# Swapping side chains on a nanobody against a DUF4429 protein

Our target was a DUF4429 domain-containing protein: MALFGGKDKEPEVEIFTAEPNERVFEFKKSKTIVRIDDYFIRIARKSNMSNMLLHGLDGEKSILLSAITAYQLKEPGATVGYLQLVYPGSADTKGGVFDAVKDENTVTFVKEDKQAILELKIAIETALKNKVQK

Our starting binder was this nanobody: QVQLQESGGGLVQPGGSLRLSCAASGSLSNSLEVGWYRQVPGKERELVATIYFSGFKRFADSARGRFTISRGNAKNTVYLQMNNLKPEDTAVYYCWSRYYYYTSSDTWGQGTQVTVSS

The predicted pose of the binder on its target:
């Protein structure tokens, strides 16, 4: 028989909460989640974990914001658009939209995501400006 | 465009529970973040709890551990379950949503009164 240990019961805490300074961007058609905090940008796809929360998903890529040197943006047209992060050791997408769909450094989007991608672009540029101005 | 309507407010004794509901005129699946703010007269509106489409949640410190937030199956409702209510939780509770961080897009409901009094 184990003793209680004398501790009061703690209130249950939600284990999948966004941090106060974290921004979450969702791209529903591509099932991609982008999270940005003060130090990292993280890209994950929900297709591998249907009906599950983002935390702990396979294939989440975390990239230090300080390591990002550029981004490449292609607007949607006959094919999906994409935003690709460039950092040391990353590779450019050379095969167009089909390669971009599978690239861990890249977010694909459709015309309906135009405002969401503009918001993500602002977040990325803000992070890039902050590292220059430090 | 989306209109938000709260329900479930009322009078409750300290330690009691209430469940607030927010019905949207359309799907909330297009919103970046939906949830609840509250306002005591003479003060600014303050965060209570929000939920992202992905299921990520945010809580004010005062709500953490006592309140839970969830989305309804129809994707046009959001619920706030409030347990162990205290007199300081007395406020008008507003359903709220946003589509964007950097462009003004906040949408507010009309508010529902929650009063915690013995």
């Amino acid at each position: 028989m184990a003793l209680f240990g004398g501790k009061d019961k703690e209130p249950e805490v939600e284990i999948f909460t966004a941090e106060p300074n974290e921004r979450v961007f969702e791209f529903k058609k591509s099932k991609t989640i982008v999270r940005i905090d003060d130090y990292f940008i993280r890209i994950a796809r929900k297709s591998n974990m249907s009906n599950m929360l983002l935390h702990g998903l396979d294939g989440e890529k975390s990239i230090l914001l300080s390591a990002i040197t550029a981004y490449q943006l292609k607007e949607p047209g006959a094919t999906v658009g994409y935003l690709q992060l460039v950092y040391p050791g990353s590779a450019d997408t050379k095969g167009g939209v089909f390669d971009a769909v599978k690239d861990e450094n890249t977010v694909t989007f459709v015309k309906e995501d135009k405002q969401a991608i503009l918001e993500l672009k602002i977040a990325i540029e803000t992070a890039l400006k902050n590292k220059v101005q430090k | 465009q989306v209109q938000l309507q709260e329900s479930g407010g009322g009078l409750v004794q300290p330690g009691g529970s209430l469940r607030l509901s927010c019905a949207a005129s359309g799907s909330l699946s297009n919103s970046l973040e939906v949830g609840w703010y509250r306002q005591v007269p003479g003060k600014e509106r303050e965060l209570v709890a929000t939920i992202y489409f992905s299921g990520f949640k945010r809580f004010a410190d005062s709500a953490r551990g006592r309140f839970t937030i969830s989305r309804g199956n129809a994707k046009n409702t959001v619920y706030l379950q409030m347990n162990n209510l205290k007199p300081e939780d007395t406020a008008v509770y507003y359903c709220w949503s946003r589509y964007y961080y950097y462009t003004s897009s906040d949408t507010w409901g009309q508010g529902t009164q929650v009063t915690v009094s013995s």

The site spanned target strand residues V24 to F27, K31 to I33 and R35, neighbouring loops, and a helix bearing Q115, A116 and E119. Numbering runs sequentially along each chain, without an antibody scheme. Every structure and binding outcome here was predicted, and none was measured. Each mutant was built on the best design so far, the baseline, and compared with it.

## K57Y

We began with K57Y in CDR2. The lysine formed a salt bridge with target E14, and its backbone hydrogen-bonded to those of target F16 and A18. One would expect this mutant to bind more weakly than the baseline. No reliable pose emerged, plausibly because tyrosine cannot supply the positive charge.

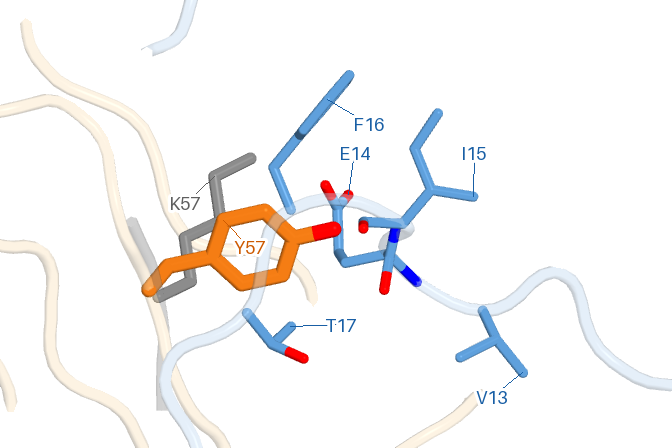
K57Y overlaid on the earlier pose near target E14 and F16, with the old side chain gray, the new one orange and target residues blue. Only one of the repeated predictions is pictured each time, with dashes for its possible hydrogen bonds; the discussion ignores those that don't recur across predictions.

## Y101M

Y101M replaced a CDR3 tyrosine that lay against target R23, V24 and F25 and hydrogen-bonded to V24 and E119. The swap was predicted to leave binding about the same. Methionine kept only the F25 contact, and binder Y100 lost E119, so those other contacts seemed dispensable. We kept the tyrosine.

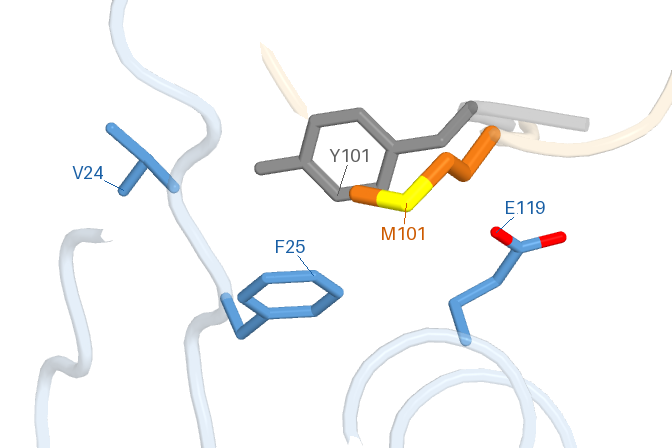
Y101M near target V24, F25 and E119, with the old binder overlaid on the new pose.

## S29Q

In CDR1, S29Q changed a serine whose backbone hydrogen-bonded to target K28. Incorporating it should, by prediction, leave affinity essentially unaltered. Glutamine only grazed K28, suggesting that the bond contributed little. The serine stayed.

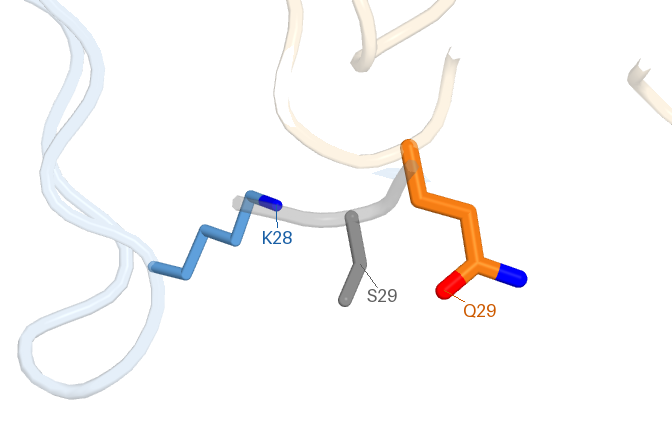
S29Q beside target K28.

## S54Y and F56V

S54Y and F56V came together in CDR2. The serine hydrogen-bonded to target E26, while the phenylalanine rested on target T17, A18, R35 and L54. The predicted verdict was no real gain or loss, so neither was kept.

Tyrosine lay against target E26, K31 and I33 and hydrogen-bonded to E26 and K28. Valine touched F16 and A18, and binder F59 lost target T17. Gains at one position may have offset losses at the other.

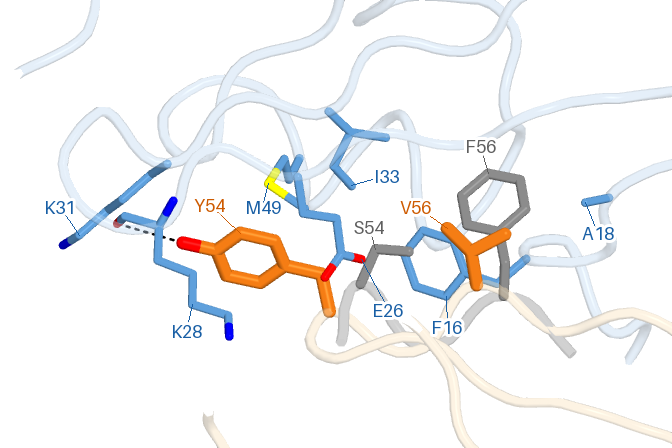
S54Y and F56V among target F16, A18, E26, K31 and I33.

## K57W

K57W put tryptophan in place of the lysine paired with target E14. One would expect weaker binding from this mutant. The complex could not be placed with confidence, and the likely cost was again an uncharged ring replacing a salt bridge.

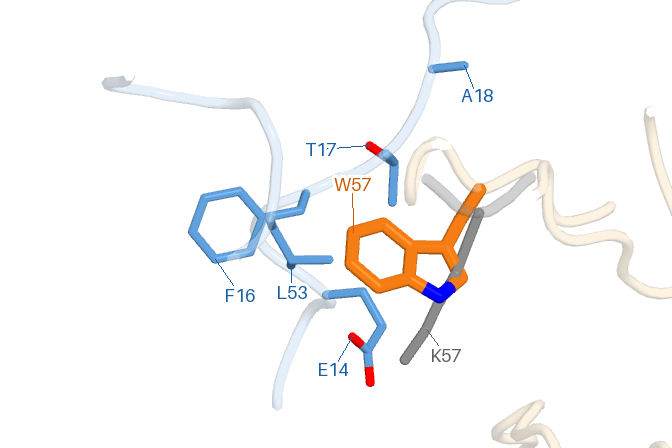
K57W overlaid on the earlier pose near target E14, F16 and A18.

## K57E

K57E reversed the charge on that same partner of target E14. Our calculations predicted weakened binding, with no dependable pose. Glutamate would presumably repel E14. Three different replacements now pointed to a need for positive charge, and the lysine stayed.

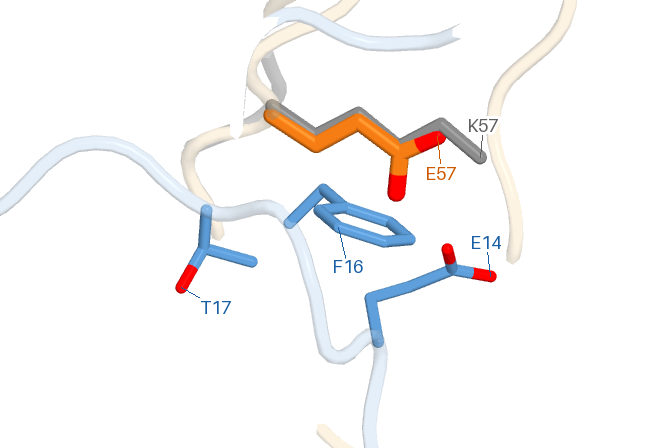
K57E overlaid on the earlier pose near target E14, F16 and T17.

## F56Y

F56Y added a hydroxyl to the ring resting on target T17, A18, R35 and L54. Incorporating it was expected to reduce affinity. There was no trustworthy pose to inspect, but the hydroxyl may have been crowded, or buried without a partner.

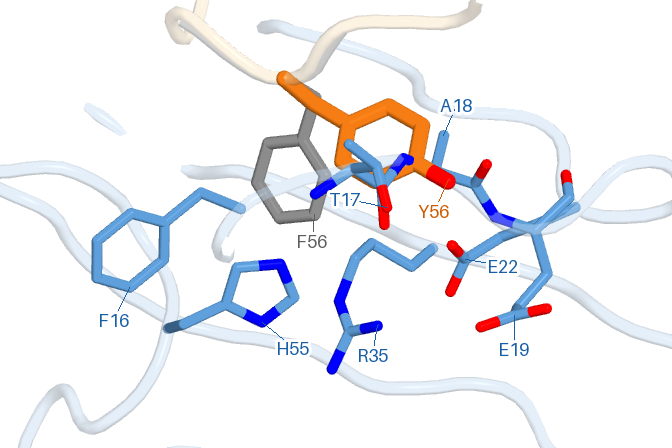
F56Y overlaid on the earlier pose near target T17, A18 and R35.

## F56S

F56S exchanged that ring, with the same target contacts, for a small polar group. This mutant was one to drop, predicted to bind worse, and its pose was uncertain. Since valine had been tolerated alongside S54Y, the trouble was probably lost nonpolar surface rather than lost aromaticity.

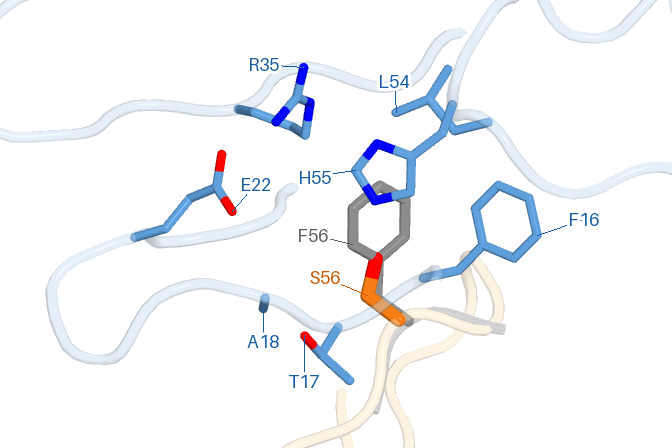
F56S overlaid on the earlier pose near target T17, A18 and R35.

## S29V and F56W

S29V altered the residue whose backbone bonded to target K28, while F56W enlarged the ring against target T17, A18 and R35. One would expect the pair to bind more weakly than the baseline. No convincing pose was found. Tryptophan may have been too bulky, though valine could have shared the blame.

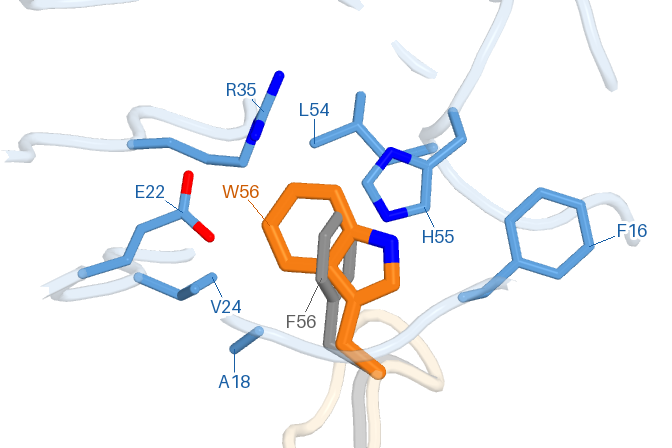
F56W overlaid on the earlier pose near target A18, V24 and R35.

## S29L and F53R

S29L and F53R both addressed target K28, which the serine hydrogen-bonded and the CDR2 phenylalanine leaned on. Together they were predicted to weaken binding, and the pose was unresolved. Arginine beside a lysine might have been repelled, but neither swap was tested alone.

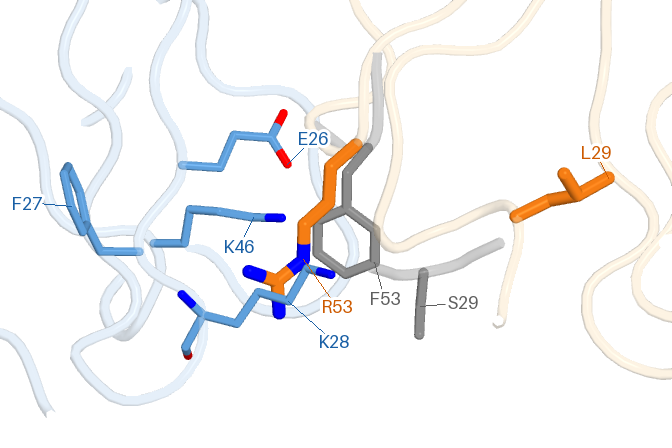
S29L and F53R overlaid on the earlier pose near target E26, K28 and K46.

## R58L

R58L removed a CDR2 arginine that lay against target A18. Incorporating it was expected to lower affinity, and no credible pose remained. That modest contact hardly explained the result, although a positive charge might suit a loop containing target E19 and E22.

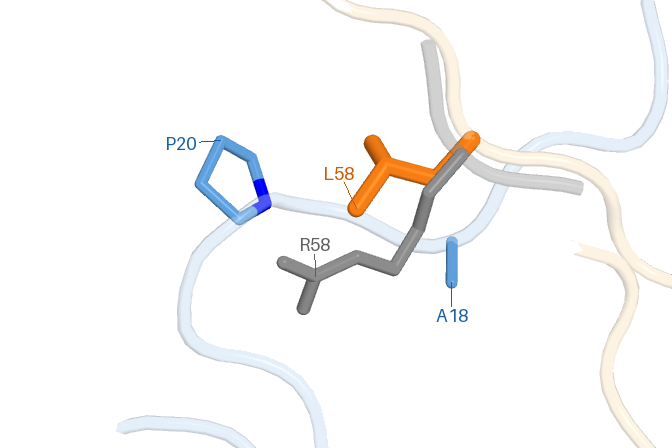
R58L overlaid on the earlier pose near target A18 and P20.

## L32V

L32V shortened a CDR1 leucine that only brushed target V24. This mutant was a keeper, predicted to bind better, and became the baseline.

Valine itself merely skimmed target E26, but the pose shifted. Binder Y101 traded its hydrogen bond to the target's V24 backbone for one to E26's, left R23, and settled against A116 and E119. Binder Y100 lost E119. The benefit was probably indirect, with the smaller side chain letting the nanobody reseat.

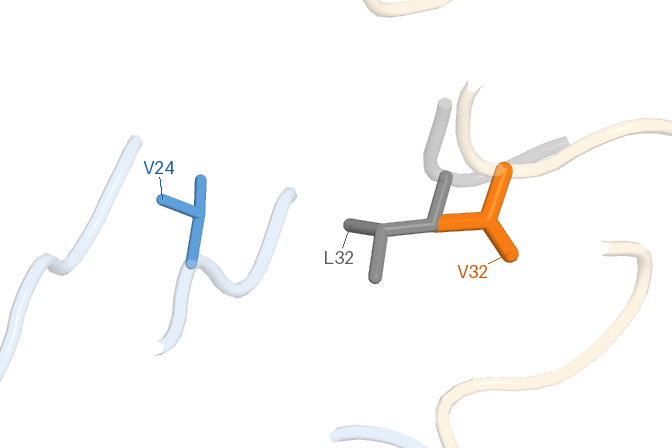
L32V beside target V24.

## Y52K

On this new baseline, Y52K replaced a CDR2 tyrosine lying across target V24 and E26. One would expect this mutant to bind far more weakly. No reliable pose emerged. Despite the nearby glutamate, the position seemed to need a broad ring over V24 more than a charge.

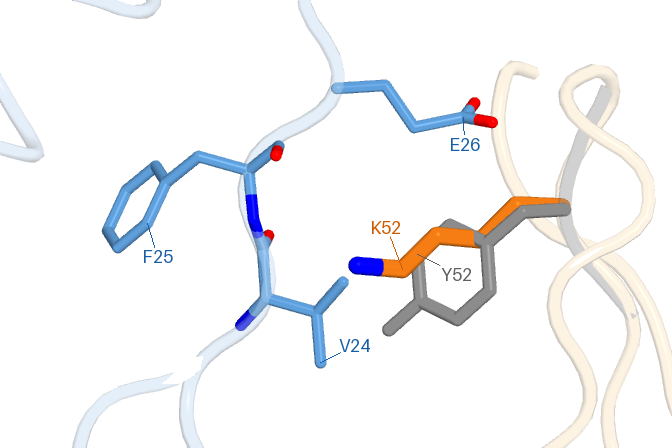
Y52K overlaid on the earlier pose near target V24, F25 and E26.

## F56Y and Y102R

F56Y was next paired with Y102R. The phenylalanine now nestled among target F16, T17, A18, V24, I33, R35 and L57, while the CDR3 tyrosine scarcely reached Q115 and E119. The pair was predicted to weaken binding greatly, leaving the pose uncertain. F56Y was the natural suspect, having fared worse alone earlier, but arginine's share was unknown.

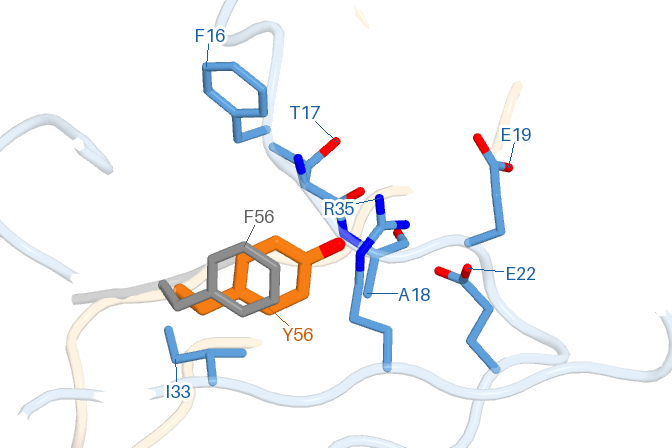
F56Y overlaid on the earlier pose near target F16, I33 and R35.

## S54L and Y102S

S54L changed a serine that hydrogen-bonded to target E26 through its side chain, and to E26 and K46 through its backbone. Y102S trimmed the tyrosine grazing target Q115 and E119. Incorporating both was expected to boost affinity, and both entered the baseline.

Leucine gave up the side-chain bond, kept the backbone ones, and lay against target E26, K31 and I33, much as tyrosine had earlier. The new serine only brushed Q115. Added nonpolar contact was a plausible cause, though the credit could not be divided.

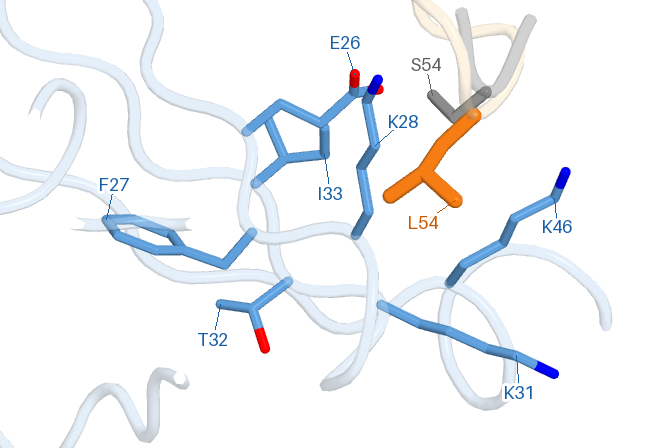
S54L near target E26, K31, I33 and K46.

## Y52F and F56I

Y52F took the hydroxyl off the ring over target V24 and E26. F56I replaced the ring among target F16, T17, A18, V24, I33 and R35. The pair was a keeper, with better predicted binding.

Phenylalanine at 52 retained both contacts, suggesting that the hydroxyl was unnecessary. Isoleucine held F16, T17, I33 and R35 but released A18 and V24. A compact nonpolar group may have fitted better, but the contacts did not explain the gain, and neither swap was isolated.

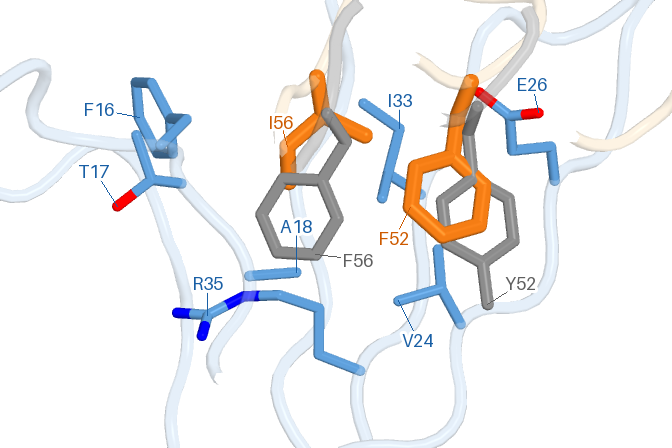
Y52F and F56I among target F16, V24, E26, I33 and R35.

## The resulting nanobody

The best design carried L32V, Y52F, S54L, F56I and Y102S: QVQLQESGGGLVQPGGSLRLSCAASGSLSNSVEVGWYRQVPGKERELVATIFFLGIKRFADSARGRFTISRGNAKNTVYLQMNNLKPEDTAVYYCWSRYYYSTSSDTWGQGTQVTVSS

It was predicted to bind far better than the start, with moderate confidence in the interface. Binder R58 now hydrogen-bonded to the backbones of target E19 and E22. In the framework, L47 touched target P20 and R64 formed a salt bridge with target E19, although binder D61 sat close to that same negative charge.

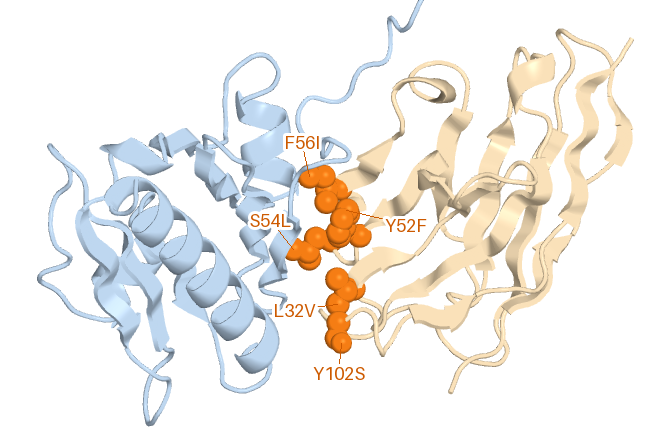
The final complex, with the target pale blue, the binder pale orange and changed side chains as orange spheres.

## What this target wants

The predictions favored an interface carried mainly by CDR2. They favored lysine at binder 57, facing target E14, and arginine at 58, along the acidic loop. They also favored an aromatic ring at 52 over target V24 and, as parts of paired swaps, leucine at 54 against target I33 and isoleucine at 56 beside target F16 and R35. Valine at 32 appeared to help the nanobody seat itself. CDR3 looked more forgiving, accepting methionine at 101 and, alongside S54L, serine at 102.

The predictions argued against removing the positive charge at 57 or 58, placing lysine at 52, or making 56 polar. With less certainty, they also discouraged tryptophan at 56 and arginine at 53, opposite target K28.